# Nanobody replacements against a MarR family regulator

The target was a DNA-binding MarR family transcriptional regulator from *Klugiella xanthotipulae*, possibly one domain of it.

Target sequence: MYSTCMRHDLSAIDDALLRLRRIWEAPSRVTTEQGTPIDTSTVLIVDAITRLRYPDGPAHTPVHIAEVATRLDVTPSTASRLVNKAVAIGMVSRTPSPRDPRAAALHLTEEGEKLAHSAQAFREGYLARLVARWSSSELSVFATLLTRFANEGEQIEPSTAPR

Starting nanobody, numbered sequentially like the target: QVQLVESGGGLVQPGGRLRLSCAASGFTFSNFIMQWYRQSPGTERELVAAINGGSGSTDYGDSVKGRFTISRDNAKTTVYLEMNSLKPEDTATYYCSAPRMLGAYWGRGTQVTVSS

Predicted complex (target, then binder):
Amino acid sequence: MYSTCMRHDLSAIDDALLRLRRIWEAPSRVTTEQGTPIDTSTVLIVDAITRLRYPDGPAHTPVHIAEVATRLDVTPSTASRLVNKAVAIGMVSRTPSPRDPRAAALHLTEEGEKLAHSAQAFREGYLARLVARWSSSELSVFATLLTRFANEGEQIEPSTAPR
Amino acid sequence: QVQLVESGGGLVQPGGRLRLSCAASGFTFSNFIMQWYRQSPGTERELVAAINGGSGSTDYGDSVKGRFTISRDNAKTTVYLEMNSLKPEDTATYYCSAPRMLGAYWGRGTQVTVSS
Repeated sequence: MYSTCMRHDLSAIDDALLRLRRIWEAPSRVTTEQGTPIDTSTVLIVDAITRLRYPDGPAHTPVHIAEVATRLDVTPSTASRLVNKAVAIGMVSRTPSPRDPRAAALHLTEEGEKLAHSAQAFREGYLARLVARWSSSELSVFATLLTRFANEGEQIEPSTAPR
Repeated sequence: QVQLVESGGGLVQPGGRLRLSCAASGFTFSNFIMQWYRQSPGTERELVAAINGGSGSTDYGDSVKGRFTISRDNAKTTVYLEMNSLKPEDTATYYCSAPRMLGAYWGRGTQVTVSS
């Protein structure tokens, strides 16, 4: 099956991934730089919309609930509920979709853009501290390989066996 | 449940000193970055100091560098901020923070007032 070297490297990756779950732990609400609490789910919604508008290319695409649901790995009903919360507090707005008037296109408001930017800056600052002692070469290779690894994982469906 | 409890704030004259403490619980303290922030009314929270878990390396905001010292005691799960040569512009609420990827845990804050 696997070589001894490959089995060792897979075991190291497995252990690392399980340990990394700790850094994704977060309170249900986060505090903005102004000291105002906001639901972590709202931060995730504005980030999802930001990423879906500008995937890894120059494309501009309208964002809909279905795409947000897929990005966040939640049901469409859950995504709709979270988006409604983001709309209610002024972070997201809806417009009728040009190609399907029964669907809504999602946009960030000015306040939503500010939240998305500050949340991304926070995450980048956290990452920068984790890799502060890495060479630029190590960081570049890590970013390339981790991105490739993440892309492969999105193409492999997890088991759906009954619990 | 992550809990952060600050103490040690108070009223002090310019040029004075204070030591802030933050007692932490609910996580493996020694593995994680701990930070101090401060906020004056009407402003955004400002990073004051950070201390890494494993290496213990520290970082400071420019306005406090050389005057403040962050340290940690992993056995007591406590992070400290020693503040020397205090100035009126250091007046703020000081918050202990435990950052993670998606956001940070925060204490309730402790008030420091520097006034003659």

All structures and binding effects here were predicted by computation, not measured.

## CDR3 and the neighbouring loops

The A50Q+P99L+M101W+L102M mutant was predicted to bind far more weakly than the starting sequence. Binder M101 had made a backbone hydrogen bond with target I23 and nestled among W24, R123, Y126 and L127, with binder L102 against target W24 and L44. Tryptophan may have been too bulky for that site, but the mutant could not be placed reliably, and no single replacement could be blamed.

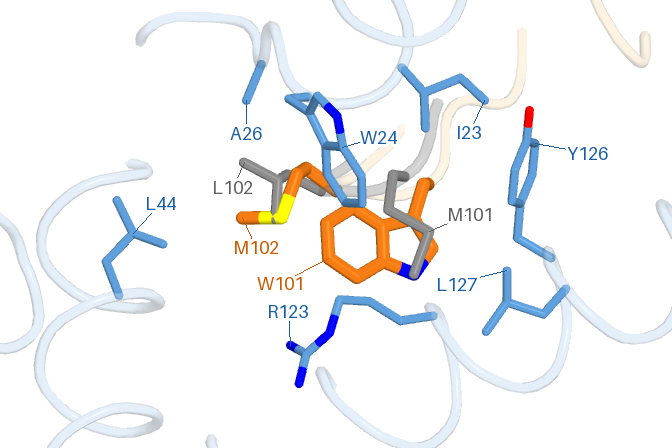
M101W and L102M near target W24, L44, R123 and Y126, with old side chains gray, new ones orange and target residues blue. Only one of the repeated predictions is pictured each time, with dashes for its possible hydrogen bonds; the description keeps to bonds found in a majority of the models.

N31V+R100K sent predicted binding sharply down from the parent sequence. Binder N31 had only grazed target R22, while binder R100 lay against target I23 and E25. Lysine kept the positive charge, and with no dependable model of the complex, the contacts could not explain the loss.

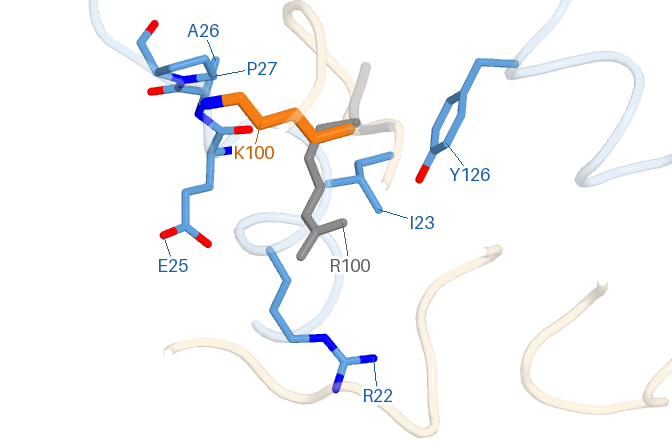
R100K near target I23 and E25, with the mutant laid onto the parent's pose.

What F27H+S57Q did was boost predicted binding, and this mutant became the parent sequence. In CDR2, the longer Q57 rested against target R133, which serine had scarcely reached, and its backbone hydrogen-bonded to target R129. Binder A50 also engaged R129, while H27 in CDR1 brushed target R22. Framework contacts loosened, removing a like-charge approach between binder E44 and target E33. Any of these changes could have helped.

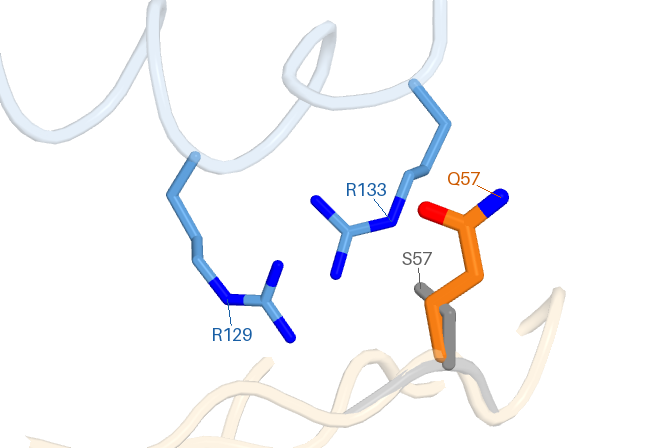
S57Q beside target R129 and R133, with the old binder laid onto the new pose.

The R100N+L102N mutant was expected to bind much more weakly than the parent sequence, and its position on the target was uncertain. Both CDR3 side chains became short, polar amides. Losing the leucine against target W24 and L44 was a plausible cause, since asparagine suits a greasy surface poorly, but it was not tested alone.

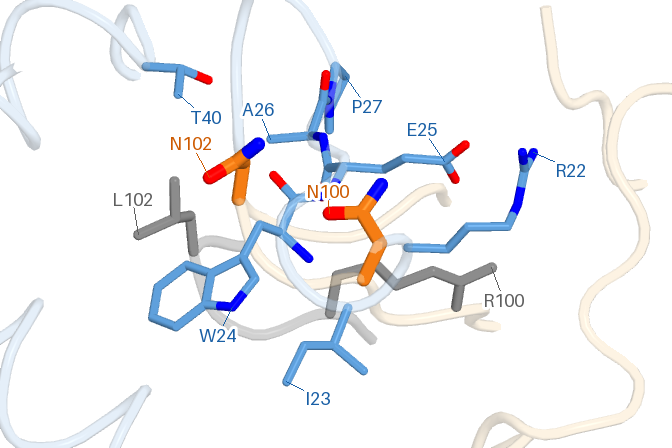
R100N and L102N near target I23, W24, E25 and T40, with the mutant laid onto the parent's pose.

With T28A+Q57W+R100G+A104Q, predicted binding went up, and all four replacements were carried forward. Binder W57 lay against target A132 and R133, offering a broad ring of the kind that suits arginine. Binder Q104 settled against target F122, and binder L102 and Y105 gained contacts with target T40 and the A26 backbone, respectively. Position 28 remained marginal. G100 gave up most of the arginine's contact with target I23 and E25, so that side chain appeared dispensable here.

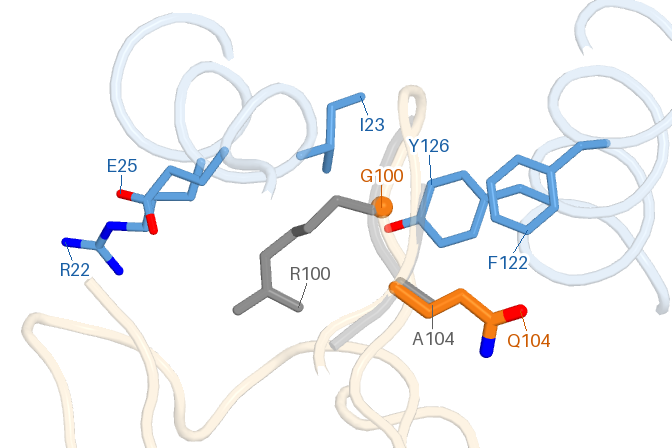
R100G and A104Q near target I23, E25, F122 and Y126.

A28S+P99L+G100E+L102Y greatly reduced predicted binding relative to the parent sequence. The nanobody shifted, and binder Y102 met target A26, P27 and R123 instead of the W24, T40 and L44 patch that leucine had occupied. Binder L99 added contact with target F122, but binder D59 lost its salt bridge to target R129. Tyrosine may not have fitted the leucine's site, although the other replacements could also have moved the loop.

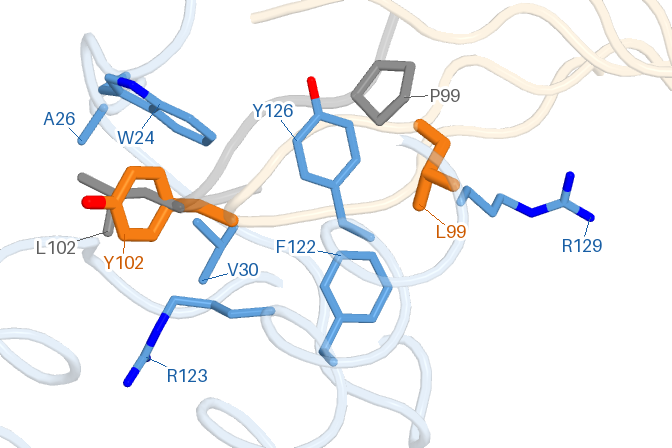
L102Y and P99L near target W24, A26, F122, R123 and Y126.

## CDR1 and CDR3 around target I23 and R129

The I33G+G100V mutant was modelled as a far weaker binder than the parent sequence. In CDR1, I33 had covered target Y126, R129 and L130, and glycine held none of them. Binder V100 gained contact with target I23 and A26, while binder L102 lost target T40. Stripping hydrophobic cover from the target helix seemed the likelier cause.

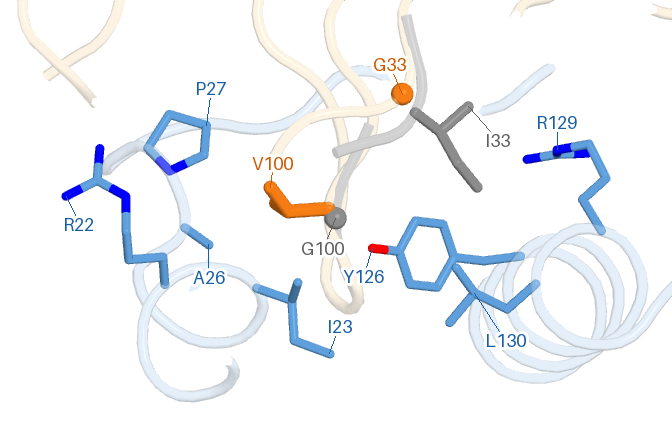
G100V and I33G near target I23, A26, Y126, R129 and L130.

For Q35D+G100R, predicted binding rose, giving a new parent sequence. Binder Q35 had hardly reached target R129, whereas the negatively charged aspartate formed a salt bridge with it, and binder D59 lost its own. The restored R100 lay along target I23 and E25 and hydrogen-bonded to the R22 backbone. Binder P99 also gained a backbone hydrogen bond to target Y126. Both replacements made sense chemically, and their contributions were not separated.

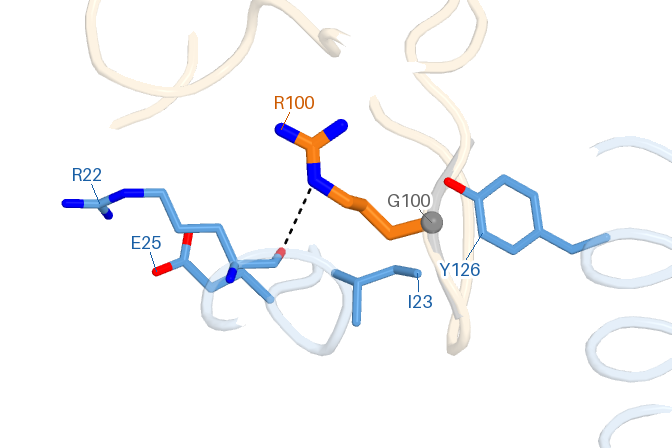
G100R beside target R22, I23, E25 and Y126.

## CDR2 and the CDR3 edge

W57Y+R100K left predicted binding essentially where it was, and the parent sequence was kept. Binder Y57 still lay against target R133, and K100 reproduced the arginine's contacts with target R22, I23 and E25. Each position apparently accepted a chemical relative. This also cast suspicion on N31V in the earlier N31V+R100K mutant, though that had a different parent.

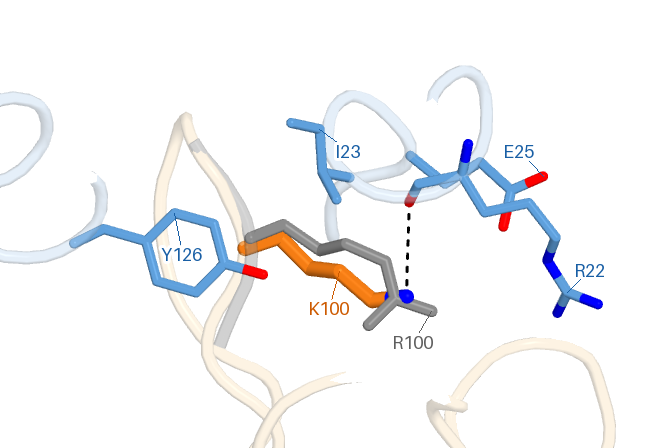
R100K beside target R22, I23, E25 and Y126.

The W57Y+G103Y mutant was predicted to bind more weakly than the parent sequence. Binder Y103 reached target A26, P27 and V30, but binder R100 lost contact with target E25, and binder Y105 no longer rested on A26. Since W57Y had just been tolerated, G103Y was the likelier cause, perhaps by crowding its neighbours or restricting a turn that favored glycine.

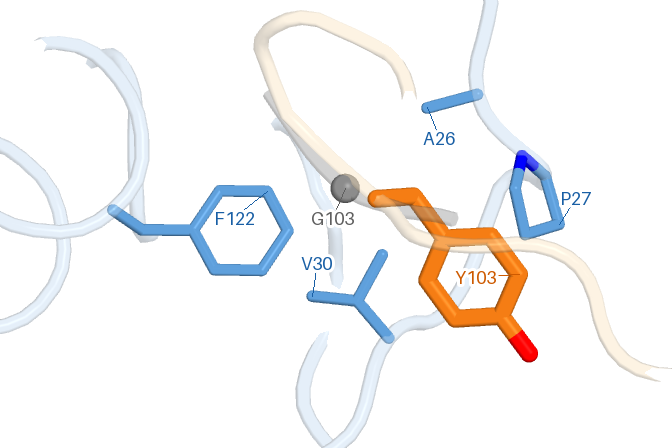
G103Y near target A26, P27, V30 and F122.

## Charges and rings across the interface

H27E+D35H+A50E+Q104Y brought predicted binding far below that of the parent sequence. Binder E27 formed a salt bridge with target R22, and binder E50 formed one with target R129. Binder H35 stayed against R129 without the aspartate's charge pairing, and Y104 kept contact with target F122. The contacts did not readily explain so large a drop, although the placement of an acid may have mattered more than simply adding one.

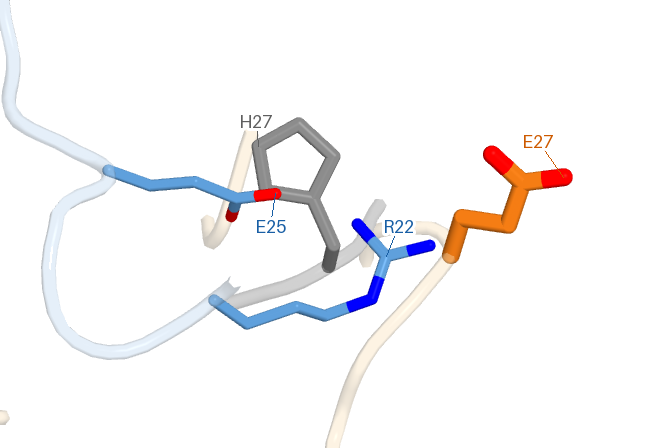
H27E near target R22 and E25.

The effect of I33K+Y105T was a steep fall in predicted binding from the parent sequence. Binder K33 put a positive charge beside target R129 and gave up the isoleucine's contacts with Y126 and L130. Neighbouring F32 lost target L20 and L130. Binder T105 only skimmed target P27, where tyrosine had covered A26 and P27 and hydrogen-bonded to the A26 backbone. Repulsion and lost hydrophobic contact probably both contributed.

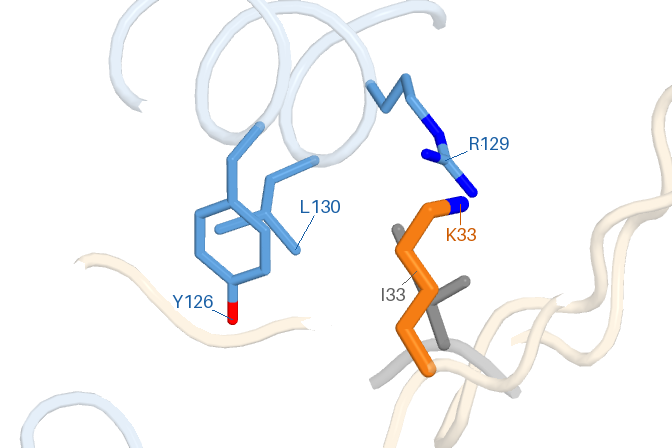
I33K near target Y126, R129 and L130.

The R100K+Y105H mutant was expected to bind about as well as the parent sequence, which was retained. Binder K100 again hydrogen-bonded to the target R22 backbone. Binder H105 covered target A26 and P27, with its hydrogen bond going to the E25 backbone instead. A ring able to donate a hydrogen bond seemed sufficient at this position.

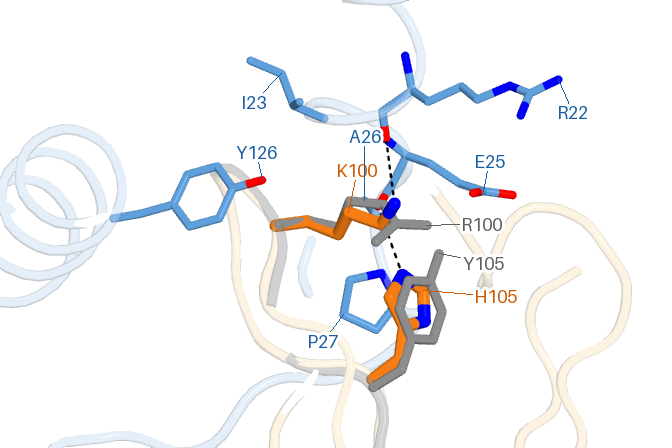
R100K and Y105H near target R22, I23, E25, A26 and P27.

With D35P+L102F, predicted binding dropped heavily against the parent sequence, and no trustworthy arrangement emerged. Proline removed the binder's acidic partner for target R129 and may have distorted the local backbone. Phenylalanine brought a rigid ring to the site at target W24, T40 and L44. Either could have been responsible.

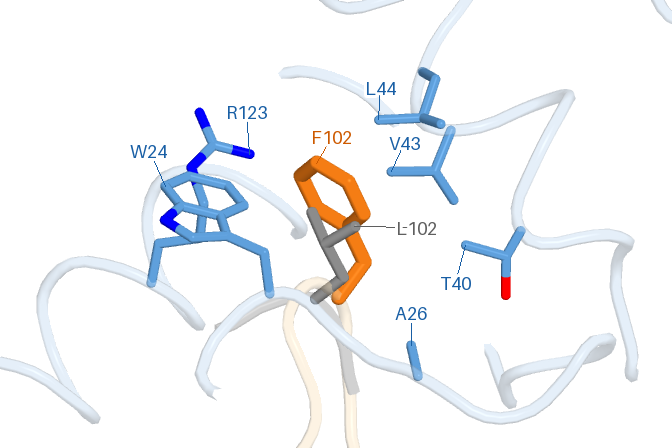
L102F near target W24, T40 and L44, with the mutant laid onto the parent's pose.

F32W+W57L reduced predicted binding compared with the parent sequence. Binder F32 had rested against target L20 and L130, but the larger tryptophan made no lasting contact, and binder I33 also lost L130. Binder L57 only brushed target A132 and R133. Both sites appeared to fit less well, despite a new hydrogen bond from binder N52 to the target R129 backbone.

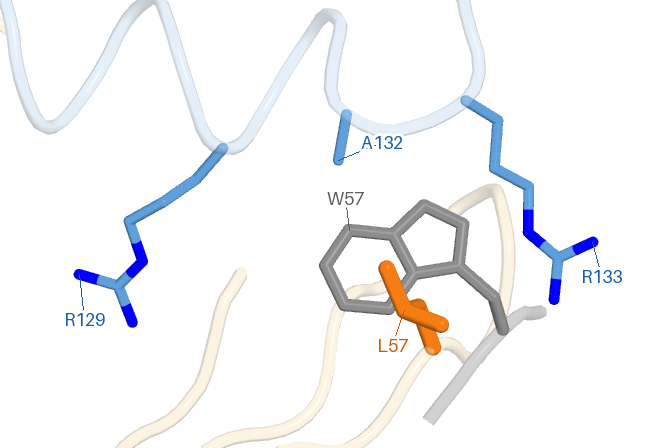
W57L near target R129, A132 and R133.

## What the target wants from a binder

The best design carried F27H+T28A+Q35D+S57W+A104Q, with position 100 back to arginine. It was predicted to bind far better than the starting nanobody, with moderate confidence in the modelled interface.

Final sequence: QVQLVESGGGLVQPGGRLRLSCAASGHAFSNFIMDWYRQSPGTERELVAAINGGSGWTDYGDSVKGRFTISRDNAKTTVYLEMNSLKPEDTATYYCSAPRMLGQYWGRGTQVTVSS

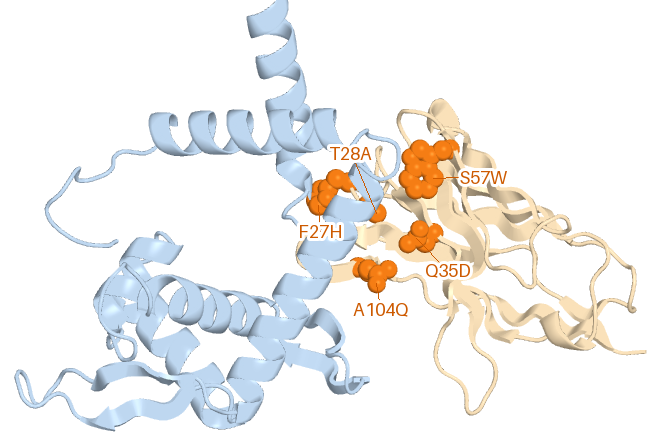
The final complex, with the target pale blue, the binder pale orange and side chains differing from the start as orange spheres.

The predictions favored a hydrophobic centre in CDR3, with binder M101 among target I23, W24, R123, Y126 and L127, L102 against target W24, T40 and L44, and P99 on target Y126. In CDR1, they favored F32 against target L20 and L130, and I33 across target Y126, R129 and L130. Every mutant that altered these positions was predicted to bind worse, although each carried more than one replacement.

Around that centre, the models favored an aspartate at binder position 35 for target R129, tryptophan or tyrosine at 57 for target R133, and tyrosine or histidine at 105 for target A26 and P27. Arginine and lysine both suited position 100, which had also tolerated glycine. Binder H27 and Q104 met target R22 and F122, but their separate value remained unknown.

The predictions argued against a positive charge or glycine at binder position 33, larger rings at 32 and 101, polar or aromatic residues at 102, and bulk at 103. New contacts or salt bridges did not ensure better predicted binding when existing ones were lost.